Fitting a nanobody to a bacterial WbqC family protein

How does a binder grip a surface where oily side chains, charges and bare backbone lie close together? Covering a nonpolar group is usually favorable, but a polar group stripped of water needs a new partner. A site on a bacterial WbqC family protein poses this problem.

The target sequence is: MKIAIMQPYLFPYIGYFQLINAVDTFVIYDDVQFVNRGWINRNHILVNNEKSMFTFSLKKDSSRLKINERFFSMHFKSDRDAFLKKLSSNYKKSQNFVDVYNLIEEILDAMDHAEDISKLIVRSLQRICDYLKIHTPFVVASELKINPEARGENRIIEINKHLNSTQYINPIGGIELYSSEHFLNHNINLQFLKPRLTKYRQLKDEFTPWLSIIDILMFNSKEEISEMLTEFDLVHGSMIHSI

The starting binder, a 126-residue nanobody, is: EVQLVESGGGLVQPGGSLRLSCAASGFTFSDYFMSWVRQAPGKGLEWIGRINSKGRTVYNPSLKSLVTISRDNSKNTLYLQMNSLRAEDTATYYCARIVSPQLFPLETSPDDIDYWGQGTTVTVSS

Computed backbone of the complex, before any changes:
């Protein structure tokens, strides 16, 4: 069995969905500390054809709280309305604007900010997966009842063991975090997903890469995105240096 | 208060070597990923590489054979060793603290960085 384990990200880059599509079970890592300036509640879209960050503000709270103990701010409706206006102003000429705008509006309108951000983001990920015909089942890490004292690399290994997984796929950005030798000692094959940069037409001639899934949805058909979901490489860690 | 102070810049001849240092203070250095970024005159920022809290490195592929990043957590110091320097390596070199690296692009983005040093200038000229 292959798994991936990821913190819940709102409107993430296509690599997140490549990861979901590449595994048999996708694990939502909801029970780790929330880190400010991470990518859970922020990402990038085009504004005036330039890369621009959006953020959905969180309720101020202790920095020690887990992701599943955090909430969007009481200004969520204002953040939603401002974000939808930003999408309309900057993406109205995109070929899929109407369908994608309605999808994003539906997702955001369903968010009750009295629920924790992990539940809300998981539902948004599932709705986008449905749109993209990705059928991978989700599992929530906090519901697995894993040893609460296991942390970091060891916690990832414990989750794999609990699910009887022998293949673990991590995003390429984490390549310096984990030892392939350590995972192999636990009968787990560690690989890293590295997205290929696939250019597509945006509104201007110069291509801006590494944006939210929203940008890809706006400019590409479901069929084109289905091909993009497989456009990655699986990289092994530095096993040679581990020996 | 977080401070990052680069040193070791200056004039160097083509083919020469240079080691830059970054003295960190005001935070627990050993807990953070760190990065080197450079800016050639009239050019944008170019990521050189990053180093995690345990000393593992990831480099810009175009610079990988020319640079080595290391750290000494006991001295709160980040290092950049540069070899076989060329005129095109003339730039201001910045030490940077990473708060949250992006997971899918390999390179470090300015959005991953919460504190920058003032920079040290390296000039490669005969």
């Amino acid at each position: 069995m292959k798994i991936a384990i990821m913190q819940p990200y709102l409107f993430p880059y296509i690599g997140y969905f490549q990861l979901i599509n590449a595994v048999d079970t996708f694990v939502i890592y909801d029970d780790v500390q929330f880190v400010n300036r991470g990518w859970i509640n922020r990402n990038h879209i085009l504004v005036n054809n330039e890369k621009s960050m959006f953020t959905f503000s969180l309720k101020k709270d202790s920095s020690r709280l887990k992701i599943n103990e955090r909430f969007f701010s009481m200004h969520f409706k204002s953040d939603r309305d401002a974000f939808l206006k930003k999408l309309s102003s900057n993406y109205k000429k995109s070929q899929n604007f109407v369908d994608v705008y309605n999808l994003i509006e539906e997702i955001l309108d369903a968010m009750d900010h009295a629920e924790d951000i992990s539940k809300l983001i998981v539902r948004s990920l599932q709705r986008i997966c449905d749109y993209l015909k990705i059928h991978t089942p989700f599992v929530v890490a906090s519901e697995l009842k894993i040893n609460p004292e296991a942390r970091g690399e060891n916690r990832i290994i414990e989750i794999n063991k609990h699910l009887n997984s022998t293949q673990y796929i991590n995003p390429i950005g984490g390549i310096e975090l984990y030892s392939s030798e350590h995972f192999l000692n636990h009968n787990i094959n560690l690989q890293f997903l590295k997205p290929r940069l696939t250019k597509y037409r945006q509104l201007k001639d110069e291509f801006t890469p590494w944006l939210s899934i929203i940008d890809i949805l706006m400019f590409n058909s479901k069929e084109e995105i289905s091909e993009m979901l497989t456009e990655f490489d699986l990289v092994h860690g530095s096993m040679i240096h581990s020996i | 208060e977080v401070q990052l102070v680069e040193s070791g810049g200056g004039l160097v001849q083509p083919g020469g070597s240079l080691r830059l240092s970054c003295a960190a203070s005001g935070f627990t250095f050993s807990d953070y990923f760190m990065s080197w970024v450079r800016q050639a005159p009239g050019k944008g920022l170019e990521w050189i590489g990053r180093i995690n809290s345990k000393g593992r490195t990831v480099y810009n592929p175009s610079l990988k054979s020319l640079v080595t990043i290391s750290r000494d957590n006991s001295k709160n110091t980040l290092y950049l060793q540069m070899n076989s320097l060329r005129a095109e390596d003339t730039a201001t070199y910045y030490c940077a603290r990473i708060v949250s690296p992006q997971l899918f692009p390999l390179e470090t983005s300015p959005d991953d960085i919460d504190y920058w040093g003032q920079g040290t200038t390296v000039t490669v000229s005969s």

Numbering runs sequentially along each chain, without an antibody scheme. All structures and changes in binding here are computed, not measured. Each variant is made from the best design so far, the incumbent, and compared with it.

Suppose Q102R and P105R enter the binder's CDR3 loop: what happens to binding? It is predicted to improve. Position 102 lies against target W39 and position 105 against target W210, both before and after, so the contacts offer no clear explanation. Arginine can stack favorably on tryptophan, which may help, but neither edit can be credited alone. Both carry forward.

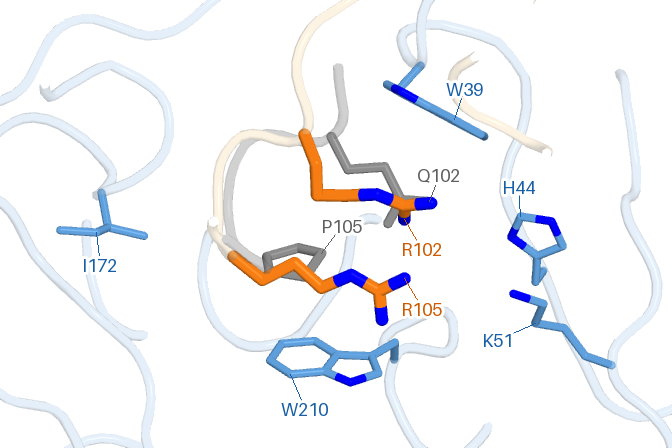
Q102R and P105R are shown with old side chains gray, new ones orange, and target W39, H44, K51, I172 and W210 blue. Each close-up shows one of several predicted models, with close polar atoms joined by dashes; the text goes by what most predictions agree on, which may be fewer bonds.

Should the variant with F104R and D114N, both in CDR3, be considered a downgrade? Yes, a large predicted downgrade. Binder F104 sits in a largely nonpolar pocket of target M6, Y13, G15, Y16, L19, P171, L193 and P195, whereas binder D114 only grazes target R37. The variant cannot be placed reliably on the target. Putting a charge in that pocket is the likelier cause, and both edits are dropped.

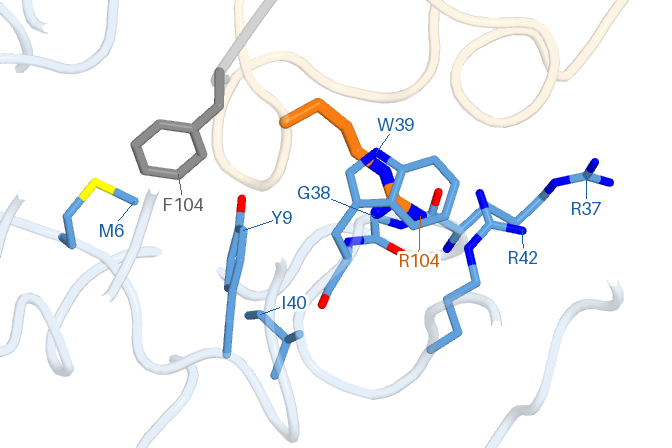
F104R is shown with target residues including M6, Y9, R37 and W39.

What is the verdict on N52K in CDR2: tighter, looser or the same? Far looser, by prediction. Binder N52 rests against target E176 and hydrogen bonds to its backbone, but with lysine no dependable binding mode emerges. A long, charged side chain probably cannot reproduce the short amide's close fit. The incumbent stays.

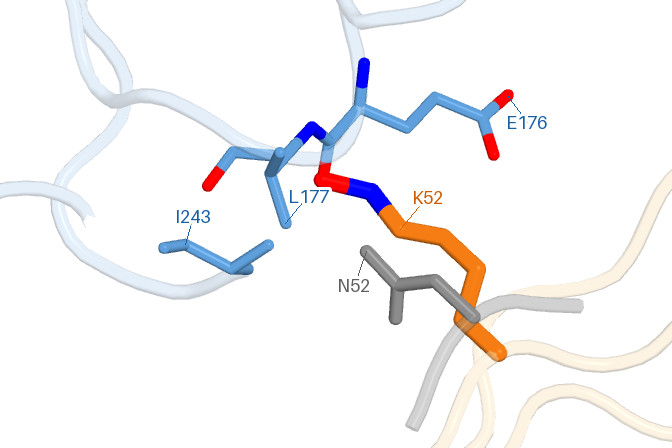
N52K is shown with target E176, L177 and I243.

Would R50G with R56K, in CDR2, make a stronger or a weaker candidate? Much weaker, the prediction suggests. Binder R50 forms a salt bridge with target E176 and a hydrogen bond to the backbone of target G173, while binder R56 leans on the same glutamate. The variant's position is uncertain. Glycine removes a whole side chain while lysine keeps a charge, so R50G is the main suspect. Neither edit is kept.

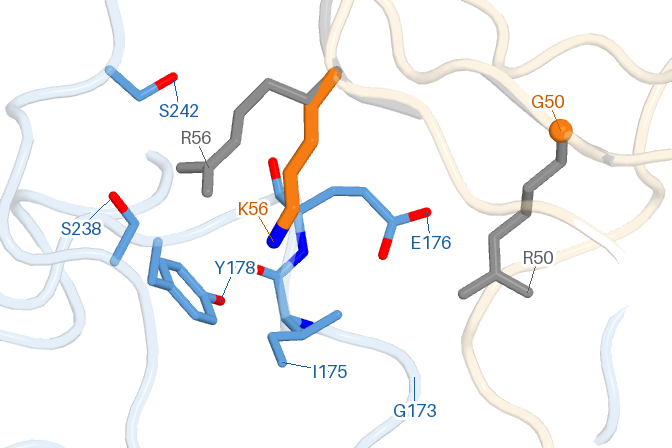
R50G and R56K are shown with target residues including G173, I175, E176 and Y178.

What do the CDR3 edits F104S and D111Y do to binding? They are predicted to impair it severely, leaving no convincing complex. Serine is too small to fill the pocket that binder F104 occupies. Tyrosine removes the charge of binder D111, which pairs with target K51; that aspartate also hydrogen bonds to target H44 and R42 and touches W39 and M53. Either edit could be responsible, and both are discarded.

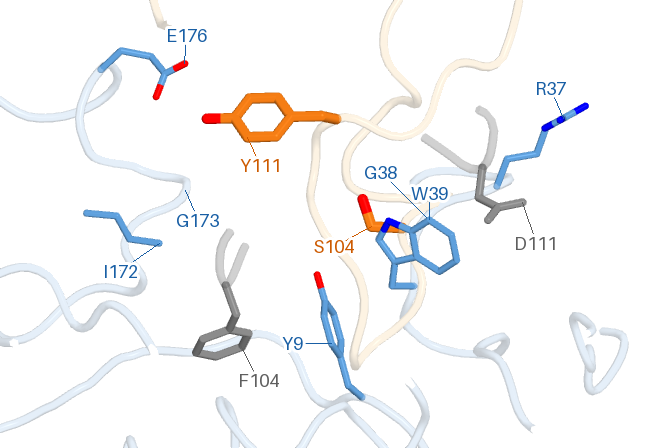
F104S and D111Y are shown with target residues including Y9, R37, W39 and I172.

Suppose L106Y is introduced into CDR3: how does binding respond? It is expected to improve. Tyrosine meets target I172 as leucine does, and its ring and hydroxyl may suit a partly exposed spot. Elsewhere, binder R50 gains packing against target E176, and binder V58 against target I175 and E176. Binder D111 loses its hydrogen bonds to target R42 and H44 and its contact with M53. The gain may therefore reflect a shift across the interface. L106Y joins the incumbent.

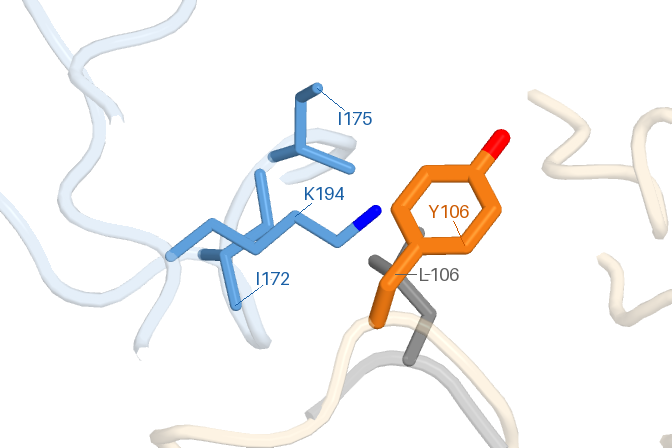
L106Y is shown with target I172, I175 and K194.

Is the variant with V99W and R102N in CDR3 a downgrade? No, it is computed to be a lateral move. Binder V99 touches target R37, and tryptophan extends that reach to target W39, R42 and M53. Asparagine gives up binder R102's packing on target W39 and its current hydrogen bond to target H44, merely brushing G173 and W210. Binder F33 and R50 also lose contacts. Gains and losses may cancel, and the incumbent stands.

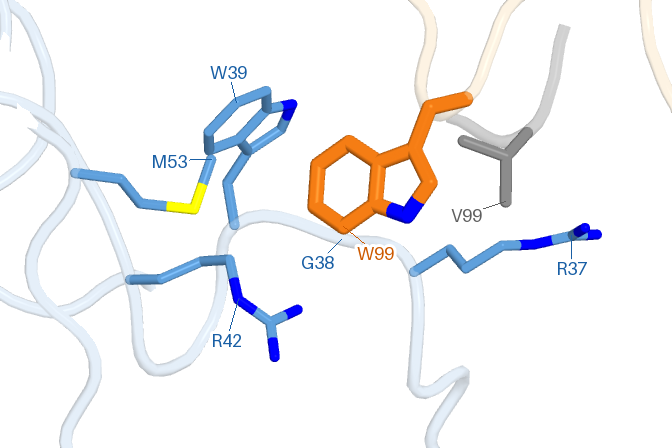
V99W is shown with target R37, G38, W39, R42 and M53.

Do R102M and L103P in CDR3 make binding tighter, looser or the same? Tighter, as modelled. Methionine loses the hydrogen bond to target H44 but keeps W39 and adds Y13 and W210, aromatic neighbors that suit a flexible, nonpolar chain. Proline retains leucine's contacts with target M6, Y9 and P171 and the backbone hydrogen bond with G173, though not the one with I172. It may also stiffen the loop. The two contributions cannot be separated, and both edits carry forward.

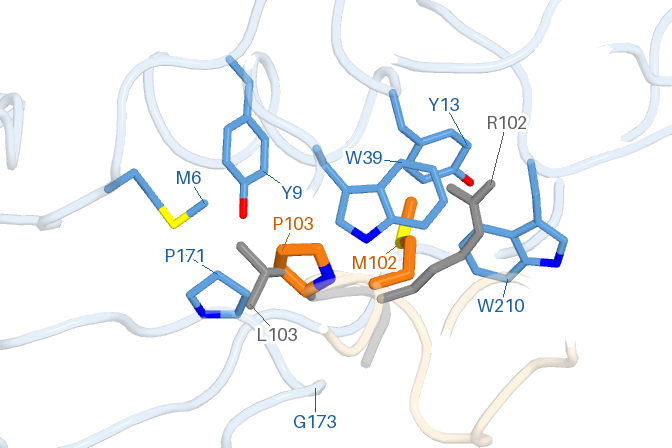
R102M and L103P are shown with target M6, Y9, Y13, W39, P171, G173 and W210.

Would D112I in CDR3 give a stronger or a weaker binder? Far weaker, according to the prediction, with no trustworthy placement. Binder D112 hardly reaches target W39, so its contacts do not explain the loss. Perhaps aspartate supports the loop's shape in a way that branched, oily isoleucine cannot. The aspartate stays.

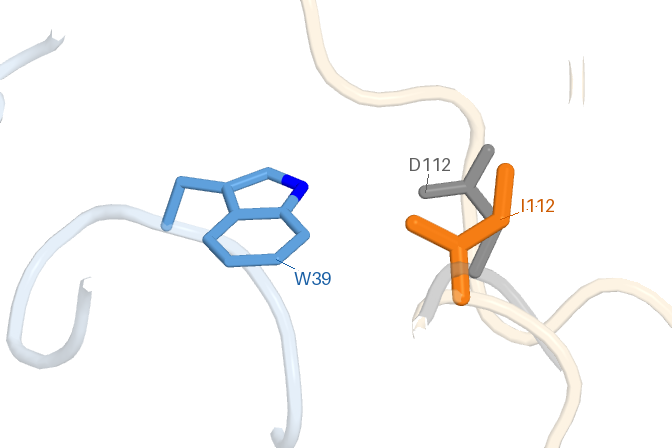
D112I is shown with target W39.

How do G55R in CDR2 and D111S in CDR3 affect binding? They leave predicted binding about unchanged. Position 55 has no lasting target contact with either side chain. Serine forfeits binder D111's salt bridge with target K51 and its contact with H44, and binder S100 and P103 lose contacts with target W39 and M6, respectively. The salt bridge thus appears dispensable, although neither edit is adopted.

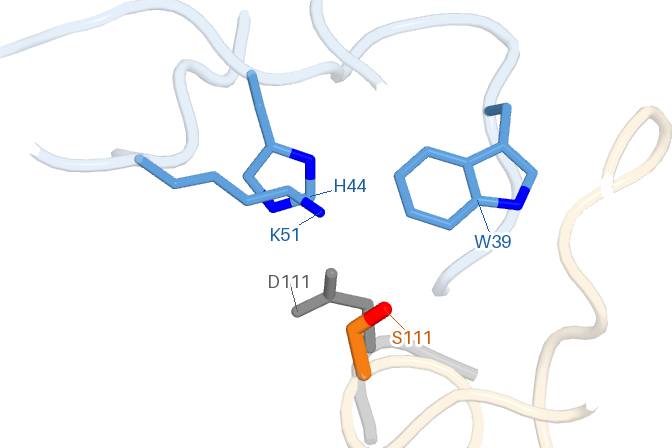
D111S is shown with target W39, H44 and K51.

Suppose CDR2 receives R50Y: what becomes of binding? It is predicted to weaken sharply, and the binder finds no clear seat. Tyrosine cannot replace the salt bridge to target E176, and its rigid ring may miss the backbone of target G173. This single edit supports the earlier suspicion that this target loop needs arginine's charge and reach. Binder R50 remains.

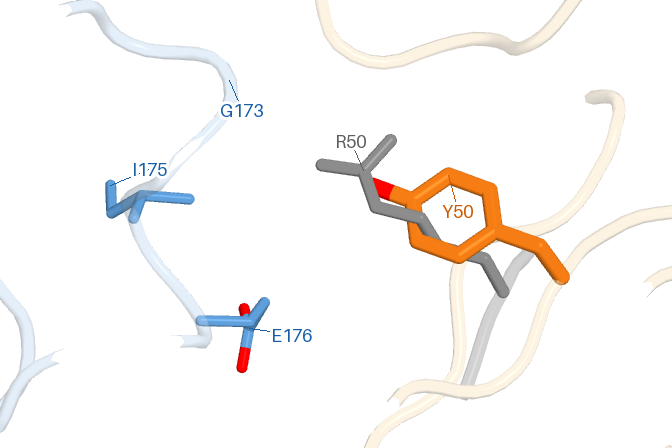
R50Y is shown with target G173, I175 and E176.

Should R56N with V58R, in CDR2, count as a downgrade? Yes, a predicted downgrade. Asparagine still touches target E176 but loses binder R56's hydrogen bonds to the target backbone at E176 and L177, and its contact with I240. At position 58, arginine trades valine's packing on target I175 and E176 for a salt bridge to E176 and a hydrogen bond to G173. These are also binder R50's partners, so the arginines may compete. Both edits are set aside.

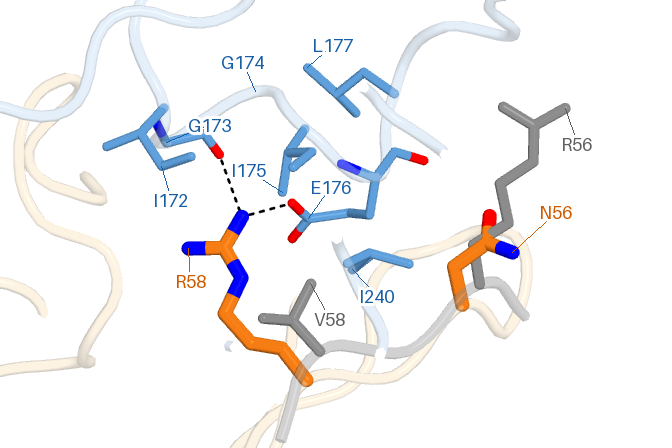
R56N and V58R are shown with target residues including G173, I175, E176, L177 and I240.

What is the verdict on P103W with R105M in CDR3: tighter, looser or the same? Looser, as computed. Tryptophan gains a hydrogen bond to target Y9 and spreads onto G173, G174 and L177, but leaves M6, while binder M102 loses target Y13. Methionine at 105 keeps target W210 and removes a positive charge near target K51. The large ring may disturb its neighbors' fit, or losing arginine may matter. The incumbent holds.

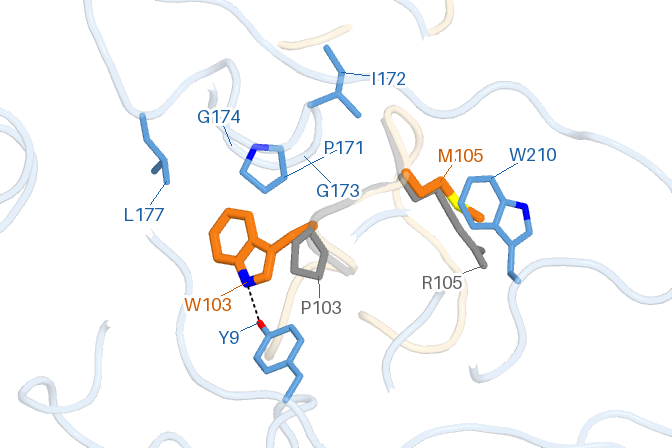
P103W and R105M are shown with target residues including Y9, P171, G173, L177 and W210.

Would R105L with D111W, in CDR3, be a stronger or a weaker candidate? It is predicted to be much weaker. Leucine still meets target W210, though binder M102 no longer does. Tryptophan lies against target W39, H44 and M53 but cannot form the salt bridge with K51. Since the serine variant tolerates losing that bridge, bulk at 111 or the loss of binder R105 seems a likelier cause. Neither edit is retained.

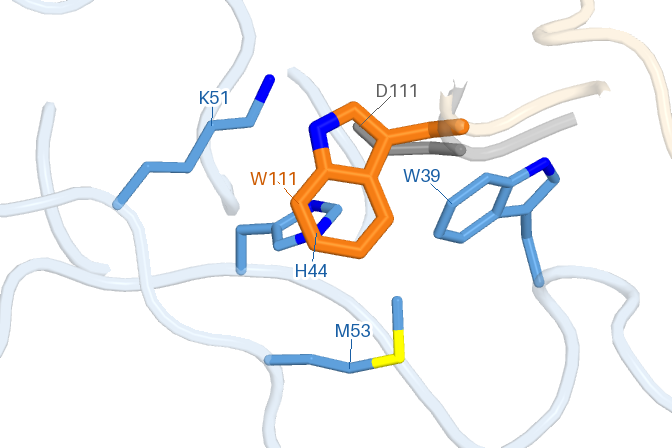
D111W is shown with target W39, H44, K51 and M53.

What do V99K and P101L in CDR3 do to binding? They are expected to leave it much the same. Lysine only skims target R37, which valine packs against. Binder L101 gains a backbone hydrogen bond to target W39, which proline scarcely touches, but binder S100 loses its own. Binder R50 and R56 also lose hydrogen bonds to target G173 and L177. The contacts do not show why this costs so little. The incumbent is unchanged.

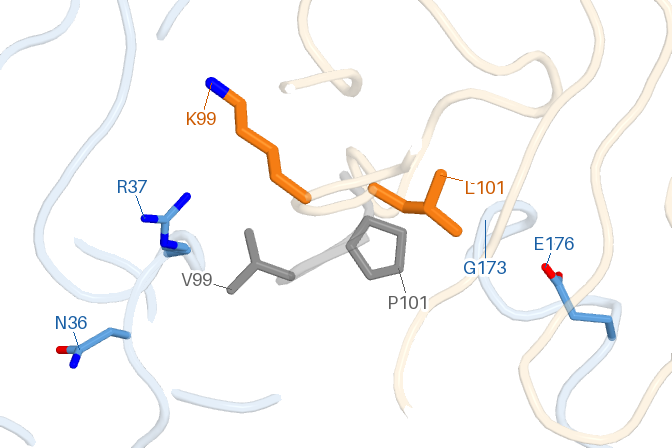
V99K and P101L are shown with target N36, R37, G173 and E176.

The best design overall differs from the start by Q102M, L103P, P105R and L106Y. It is predicted to bind far better, with a confidently modelled interface.

Its sequence is: EVQLVESGGGLVQPGGSLRLSCAASGFTFSDYFMSWVRQAPGKGLEWIGRINSKGRTVYNPSLKSLVTISRDNSKNTLYLQMNSLRAEDTATYYCARIVSPMPFRYETSPDDIDYWGQGTTVTVSS

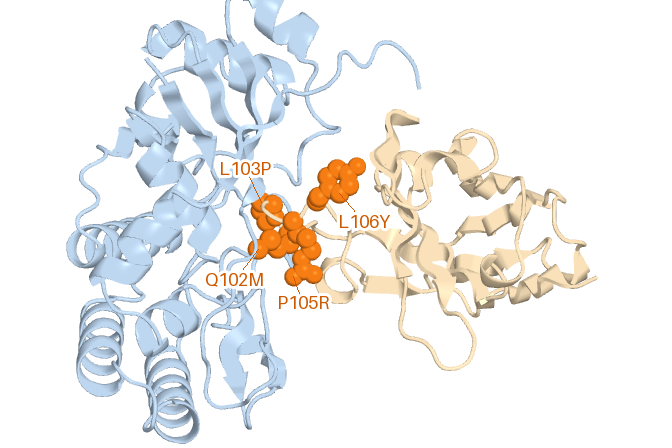
The whole final complex is shown with the target pale blue, the binder pale orange and side chains that differ from the start as orange spheres.

For the target's nonpolar pocket, the predictions favor a large hydrophobic side chain, binder F104, accompanied by compact P103 and flexible M102. They also favor binder Y106 against target I172. Binder R105 against target W210 is compatible with good predicted binding despite nearby target K51, although it is never tested alone.

For the target loop around G173 and E176, the predictions favor polar partners in CDR2: arginine at 50, a short amide at 52 and, less certainly, arginine at 56 beside a small nonpolar residue at 58.

Binder positions 55, 99 and 101 appear more tolerant. The predictions argue against lysine at 52, tyrosine at 50 and isoleucine at 112. From paired edits, they also caution against charged or small polar residues at 104 and bulky aromatics at 103 or 111, even where those rings touch more of the target.